Scientist: The target is a ParB/Sulfiredoxin domain-containing protein from Erysipelotrichales, possibly just one domain of it. The site is a patch of helix and loop surface with an adjoining strand, and the binder is a nanobody, numbered sequentially along its chain.

The target sequence is: MKIETAALHEIQFNECAYTDALYCSLKRIGQNFPIHVKRLENGYRCVDGTKRLNAIQQILSEDPLFPKFQQIRILVVETARTAPPYHLHNHH

The starting nanobody is: QVQLQESGGGLVQAGGSLRLSCAVSGITFSSYDMYWYRQAPGKQRELVAIIQSSGKTYYADSAKGRFTISRDNTKNTVYLQMDNLKPEDTAVYYCNAYRPGRGYWGQGTQVTVSS

A model of the two together, with the target as the first chain:
């Protein structure tokens, strides 16, 4: 429903190849569309956008403070019912 | 099994200092880049500092000049020295070890800075 954001390290994804064109486009323009993810107990799992995440990983490996990807736009398409292992009790 | 355990958080007055520690097991620690993140209530988790396996460091703008990240590969431990603390530094601080496509997280340690 809503677009959220997450740090790269909160998103699980498989390694895969990406084109130089995709890398350059992301570096210049950023995301046009959110990464589609499932919510996990301790973060997210990518269900669409794996190549973009691999390119973003490379951009951040070269410049860890690259401003565009300190927060990655995501869309949660499924939600896990299980609470995260580190879910704290509500501290009213 | 990979485990990260933060410690050293607590309550401190503004202007004070804290040193956070994160002990790591289950990985070849010397080969990993290590990160500190923080998350205040109602906010997104944000990067604070990085120390790469090479020893090179990076700091978010909010941390520059006040925080120092370091590592001791003989103790498999990463540290965050926090000086001149401010109320806006109040958050849960998480350490993170990163591998491509997956991060390993500690449970977090609470830092509360009172005025």
């Amino acid at each position: 429903m809503k677009i959220e954001t997450a740090a790269l390290h909160e998103i699980q994804f498989n390694e895969c190849a990406y084109t130089d064109a995709l890398y350059c486009s992301l570096k210049r323009i950023g995301q046009n569309f959110p990464i589609h993810v499932k919510r996990l107990e301790n973060g997210y799992r990518c269900v669409d956008g794996t190549k973009r995440l691999n390119a973003i990983q490379q951009i951040l490996s070269e410049d860890p403070l690259f401003p565009k990807f300190q927060q990655i736009r995501i869309l949660v398409v499924e939600t896990a019912r299980t609470a995260p292992p580190y879910h704290l009790h509500n501290h009213h | 099994q990979v485990q990260l355990q933060e410690s050293g958080g607590g309550l401190v007055q503004a202007g004070g200092s804290l040193r956070l520690s994160c002990a790591v097991s289950g990985i070849t620690f010397s080969s990993y880049d290590m990160y500190w993140y923080r998350q205040a209530p109602g906010k997104q988790r944000e990067l604070v500092a990085i120390i790469q396996s090479s020893g090179k460091t990076y700091y978010a703008d909010s941390a520059k000049g006040r925080f120092t990240i370091s590592r001791d590969n003989t103790k498999n431990t990463v540290y965050l020295q926090m000086d001149n603390l401010k109320p806006e530094d109040t958050a849960v601080y998480y350490c993170n070890a990163y591998r491509p496509g997956r991060g390993y997280w500690g449970q977090g340690t609470q830092v509360t800075v009172s005025s």

Colleague: The structures are all computed, and every statement about binding rests on calculation rather than experiment. In the starting model, target His9 is surrounded by binder Tyr35, Tyr37, Asn96, Tyr98 and Trp105. The binder's CDR3 reaches target Phe13, Glu15 and Gln57, while its CDR2 lies against target Pro64 and Leu65.

Scientist: Each trial mutates the parent sequence, meaning the best design so far. What does p.Gly101Asn do in CDR3?

Colleague: Predicted binding is far weaker. The backbone of binder Gly101 hydrogen-bonds to target Gln57 and to the backbone of target Phe13. With asparagine there is no reliable model of the complex. This loop may need glycine's flexibility in its present form, though the contacts cannot establish that.

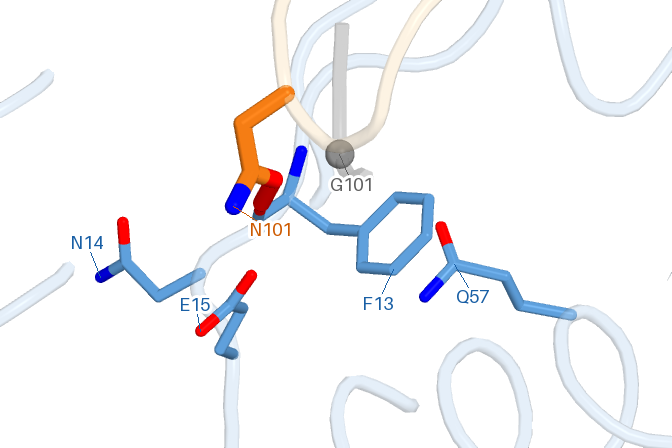
Close-up of p.Gly101Asn with target Phe13, Asn14, Glu15 and Gln57, showing the old side chain in gray, the new one in orange and target residues in blue. Throughout, dashed lines are the polar contacts of just the one model drawn; some don't hold up in repeat predictions, and the text doesn't count them.

Scientist: And p.Tyr98Phe, also in CDR3?

Colleague: That gives weaker predicted binding. Phenylalanine still rests against target His9 and Gln57, but lacks the hydroxyl and loses the hydrogen bond to Gln57. The pose shifts: binder Pro100 leaves target Glu15, and binder Gly101 trades its backbone bond with Phe13 for one to Glu15. The hydroxyl probably helps hold the loop in register.

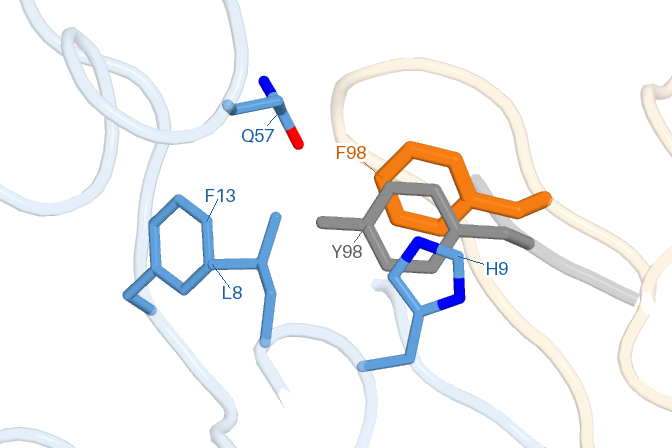
Close-up of p.Tyr98Phe with target Leu8, His9, Phe13 and Gln57.

Scientist: What about p.Tyr35His in CDR1?

Colleague: Binding is predicted to be much weaker. Binder Tyr35 lies against target His9, and with histidine the complex cannot be placed with confidence. A smaller, more polar ring may cover His9 less well.

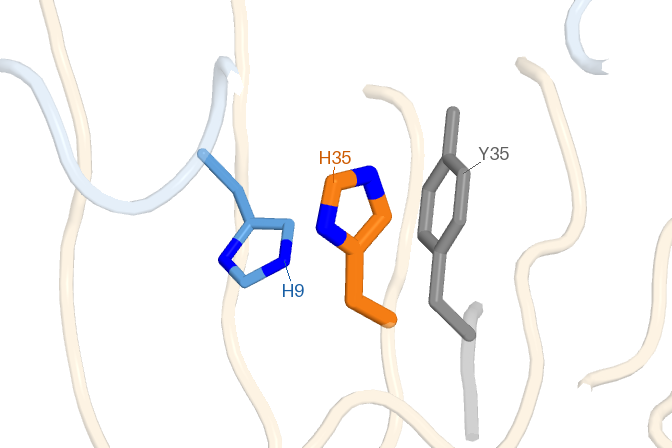
Close-up of p.Tyr35His with target His9.

Scientist: How does p.Tyr98Ile fare?

Colleague: Far weaker binding is predicted, with no dependable pose. Isoleucine is hydrophobic, but it offers neither a flat ring for target His9 nor a hydroxyl for target Gln57. Since phenylalanine costs less, the ring itself seems to matter.

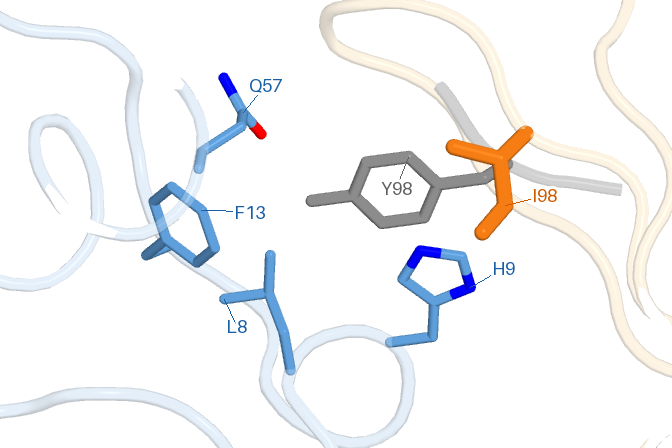
Close-up of p.Tyr98Ile laid onto the earlier design's pose, with target Leu8, His9, Phe13 and Gln57.

Scientist: What happens with p.Tyr35Gly?

Colleague: Predicted binding again becomes much weaker, and the model settles on no convincing arrangement. Glycine removes the whole side chain that meets target His9, presumably leaving a gap beside it.

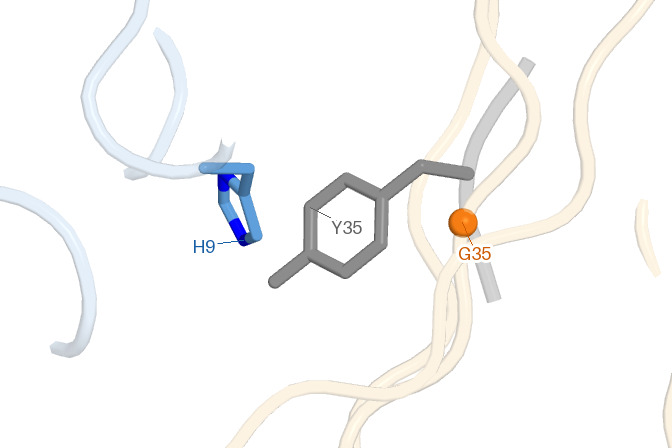
Close-up of p.Tyr35Gly with target His9.

Scientist: And p.Tyr98Gln?

Colleague: It makes predicted binding far weaker, leaving the pose uncertain. Glutamine can form hydrogen bonds, but its flexible chain is apparently no substitute for a rigid ring spanning target His9 and Gln57. The starting design remains the parent sequence.

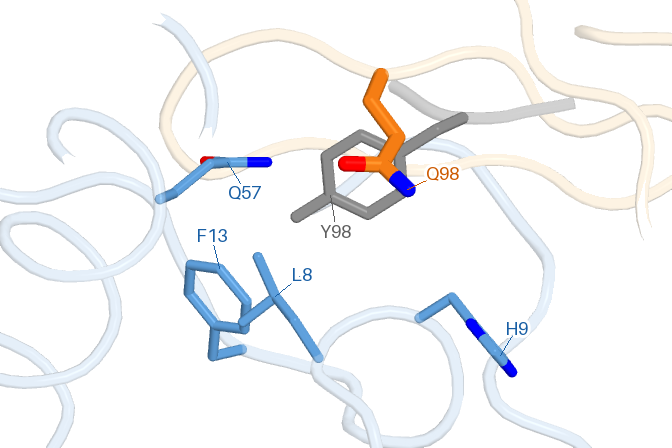
Close-up of p.Tyr98Gln with target Leu8, His9, Phe13 and Gln57.

Scientist: What does p.Pro100Lys do in CDR3?

Colleague: Predicted binding is stronger, and this becomes the parent sequence. Proline sits against target Glu15, whereas lysine only grazes Glu15 and Gln57, and binder Gly101 loses its backbone bond to target Phe13. Those contacts don't explain the gain. A positive charge near Glu15 or a less constrained backbone might help, but no salt bridge appears.

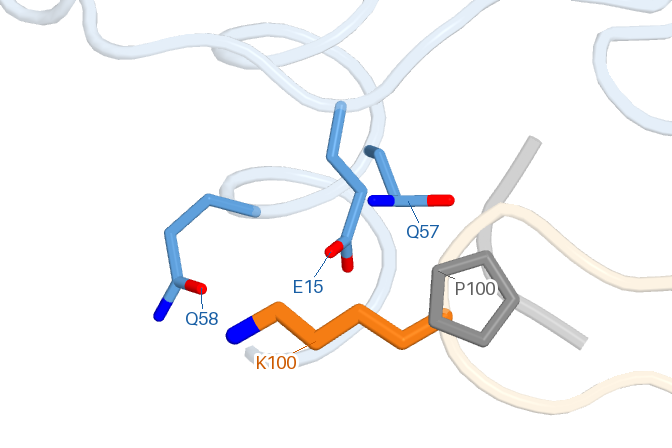
Close-up of p.Pro100Lys with target Glu15, Gln57 and Gln58.

Scientist: With Lys100 in place, what about p.Tyr59Leu in CDR2?

Colleague: Predicted binding is essentially unchanged. Either side chain only brushes target Leu65, so this position seems peripheral. The parent sequence keeps its tyrosine.

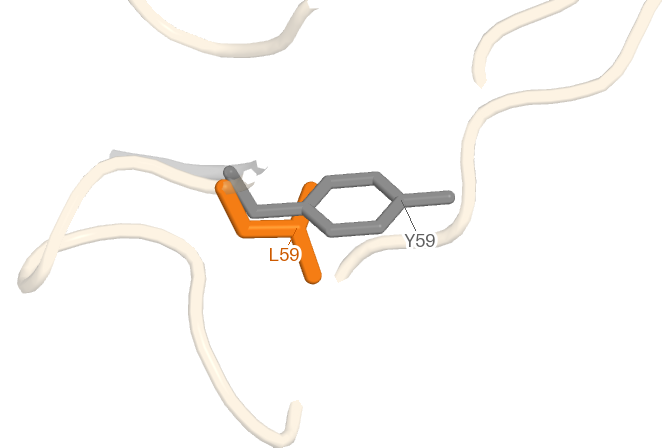
Close-up of p.Tyr59Leu, with no target residue near enough to be drawn.

Scientist: And p.Tyr35His on this parent sequence?

Colleague: Once more, predicted binding is far weaker, with no trustworthy pose. The change in CDR3 evidently does not relieve the need for tyrosine's contact with target His9.

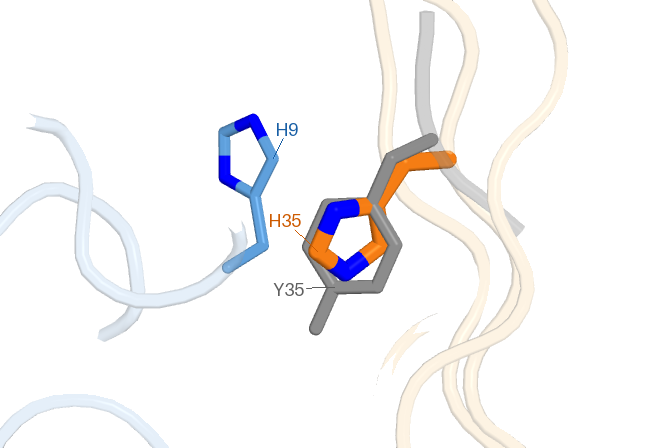
Close-up of p.Tyr35His with target His9.

Scientist: How about p.Gly101Asn on this parent sequence?

Colleague: This time predicted binding is stronger. Binder Asn101 keeps the backbone hydrogen bond to target Gln57, and adds both contact with target Phe13 and a side-chain hydrogen bond to its backbone. The same mutation is very costly beside Pro100, so the neighbor matters: replacing proline may let the loop accommodate a side chain here. The parent sequence now carries Lys100 and Asn101.

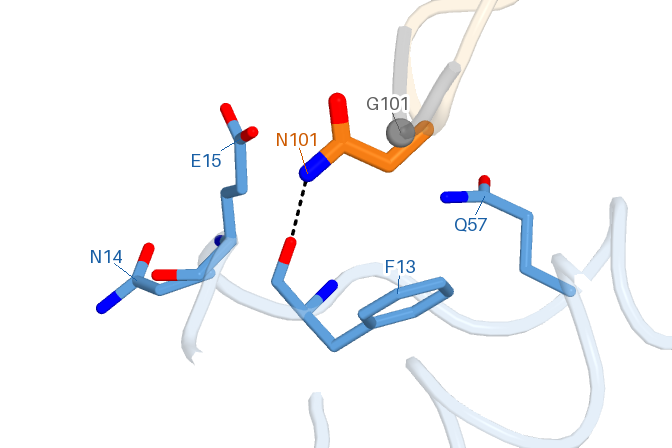
Close-up of p.Gly101Asn with target Phe13, Asn14, Glu15 and Gln57.

Scientist: What comes of p.Tyr98Ser?

Colleague: Much weaker predicted binding. Serine touches and hydrogen-bonds to target His9, but the bond to target Gln57 is gone. The surroundings rearrange too: binder Tyr37 and Asn96 lose their hydrogen bonds to His9, binder Tyr35 gains one, and binder Trp105 meets target Glu10. The new contacts apparently cannot make up for the missing ring and the original bonds.

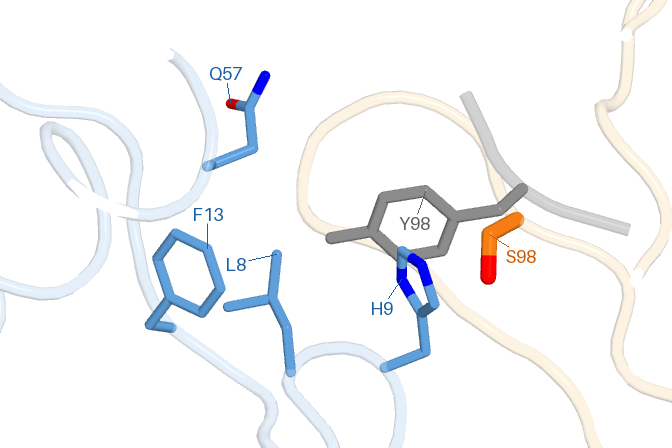
Close-up of p.Tyr98Ser with target Leu8, His9, Phe13 and Gln57.

Scientist: What about p.Tyr58Ile in CDR2?

Colleague: Binding is predicted to stay about the same. Isoleucine meets target Pro64 and Leu65 just as tyrosine does, suggesting that this nonpolar patch needs hydrophobic cover but not necessarily a ring. The mutation is not carried forward.

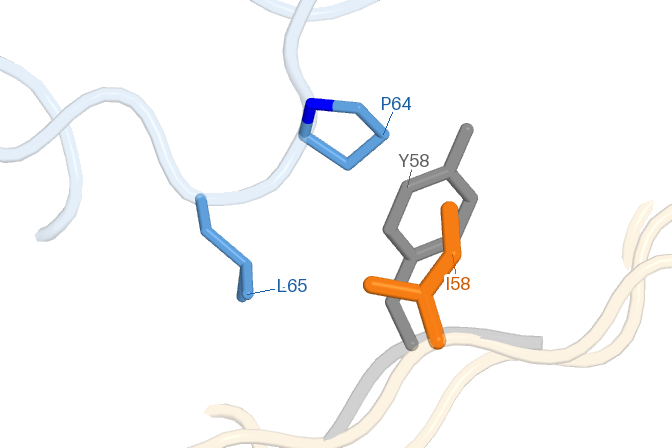
Close-up of p.Tyr58Ile with target Pro64 and Leu65.

Scientist: And p.Tyr58Ser?

Colleague: With serine, predicted binding is weaker. It still touches target Leu65 but loses Pro64, and is probably too small and polar to cover the patch.

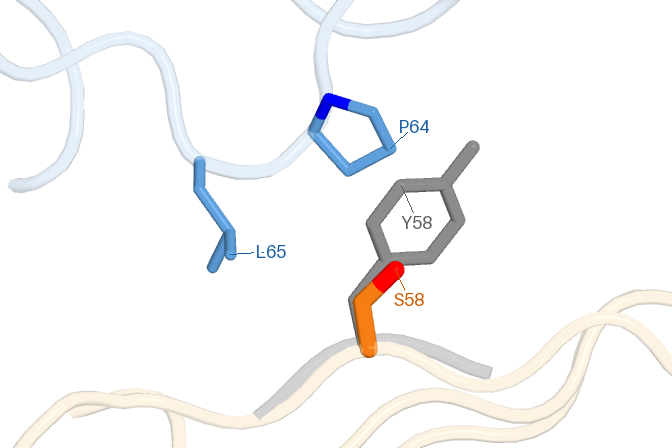
Close-up of p.Tyr58Ser with target Pro64 and Leu65.

Scientist: Back in CDR3, what does p.Asn101Tyr do?

Colleague: It leaves predicted binding roughly level. Tyrosine spreads across target Phe13, Asn14, Glu15, Asn54 and Gln57, hydrogen-bonding to Asn54 and Gln57 and keeping the backbone bond to Gln57. Binder Lys100 also settles against Gln57 and bonds to target Gln58. However, the hydrogen bond to Phe13's backbone is lost, and the broader contact brings no clear gain. Asn101 stays.

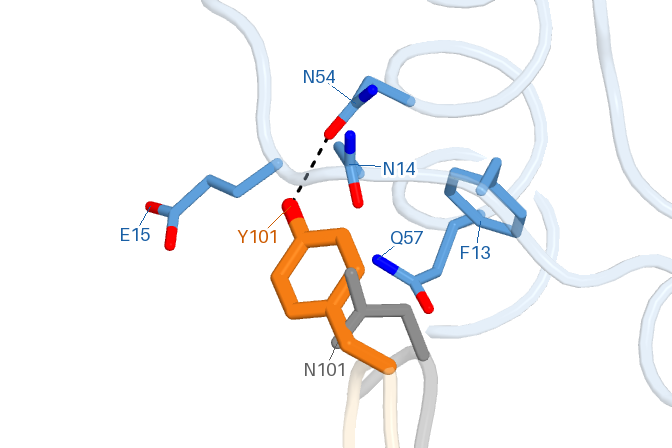
Close-up of p.Asn101Tyr with target Phe13, Asn14, Glu15, Asn54 and Gln57.

Scientist: And p.Asn101Ile?

Colleague: There is little change in predicted binding. Isoleucine lies against target Phe13, Asn14 and Glu15, without asparagine's hydrogen bonds to Phe13 and Gln57. Since all of Asn, Tyr and Ile touch Phe13, occupying that space may matter more than any particular bond. The parent sequence is unchanged.

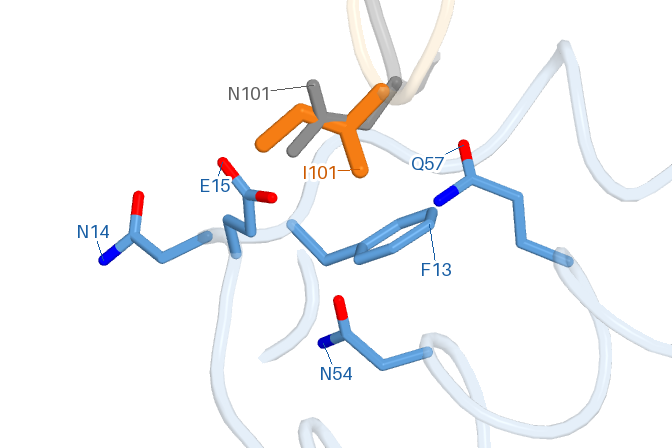
Close-up of p.Asn101Ile with target Phe13, Asn14, Glu15, Asn54 and Gln57.

Scientist: How does p.Tyr58Trp fare?

Colleague: Predicted binding turns far weaker, and no credible pose emerges. Tryptophan is hydrophobic, but its larger ring system may not fit where tyrosine and isoleucine meet target Pro64 and Leu65.

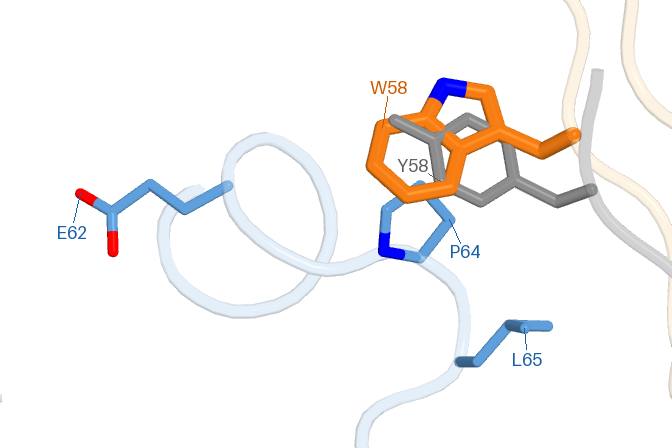
Close-up of p.Tyr58Trp with target Glu62, Pro64 and Leu65.

Scientist: Which design is best overall?

Colleague: The one carrying p.Pro100Lys and p.Gly101Asn. Its predicted binding is far stronger than the starting design's, and its interface is modelled with confidence.

Its sequence is: QVQLQESGGGLVQAGGSLRLSCAVSGITFSSYDMYWYRQAPGKQRELVAIIQSSGKTYYADSAKGRFTISRDNTKNTVYLQMDNLKPEDTAVYYCNAYRKNRGYWGQGTQVTVSS

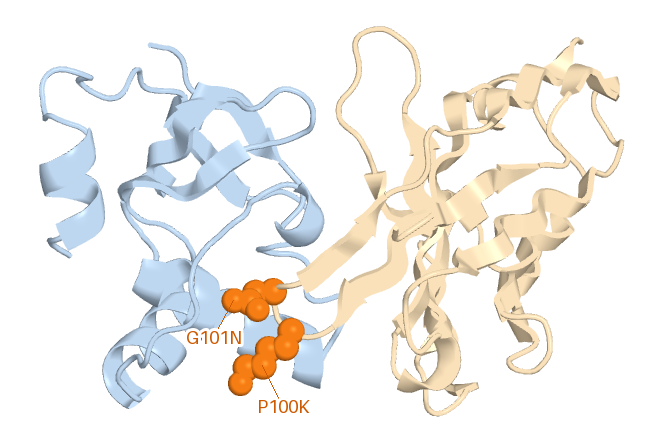
The final complex, with the target in pale blue, the binder in pale orange and side chains that differ from the start as orange spheres.

Scientist: So what does this target want from a binder?

Colleague: The predictions favor enclosing target His9. Keep binder Tyr35 against it, and keep binder Tyr98, whose ring meets His9 while its hydroxyl bonds to target Gln57. Every replacement tried at either position weakens predicted binding. Binder Tyr37, Asn96 and Trp105 also hydrogen-bond to His9, Arg45 meets target Glu10 and Gln71, and Ile50 meets target Pro64, though none of these is tested by mutation.

At binder position 58, the predictions favor tyrosine or isoleucine over target Pro64 and Leu65, and disfavor small serine and bulky tryptophan. Binder position 59 tolerates leucine. In CDR3, they favor lysine over proline at 100, together with a side chain at 101 that reaches target Phe13, where asparagine, tyrosine and isoleucine serve about equally. Avoid Asn101 while Pro100 remains.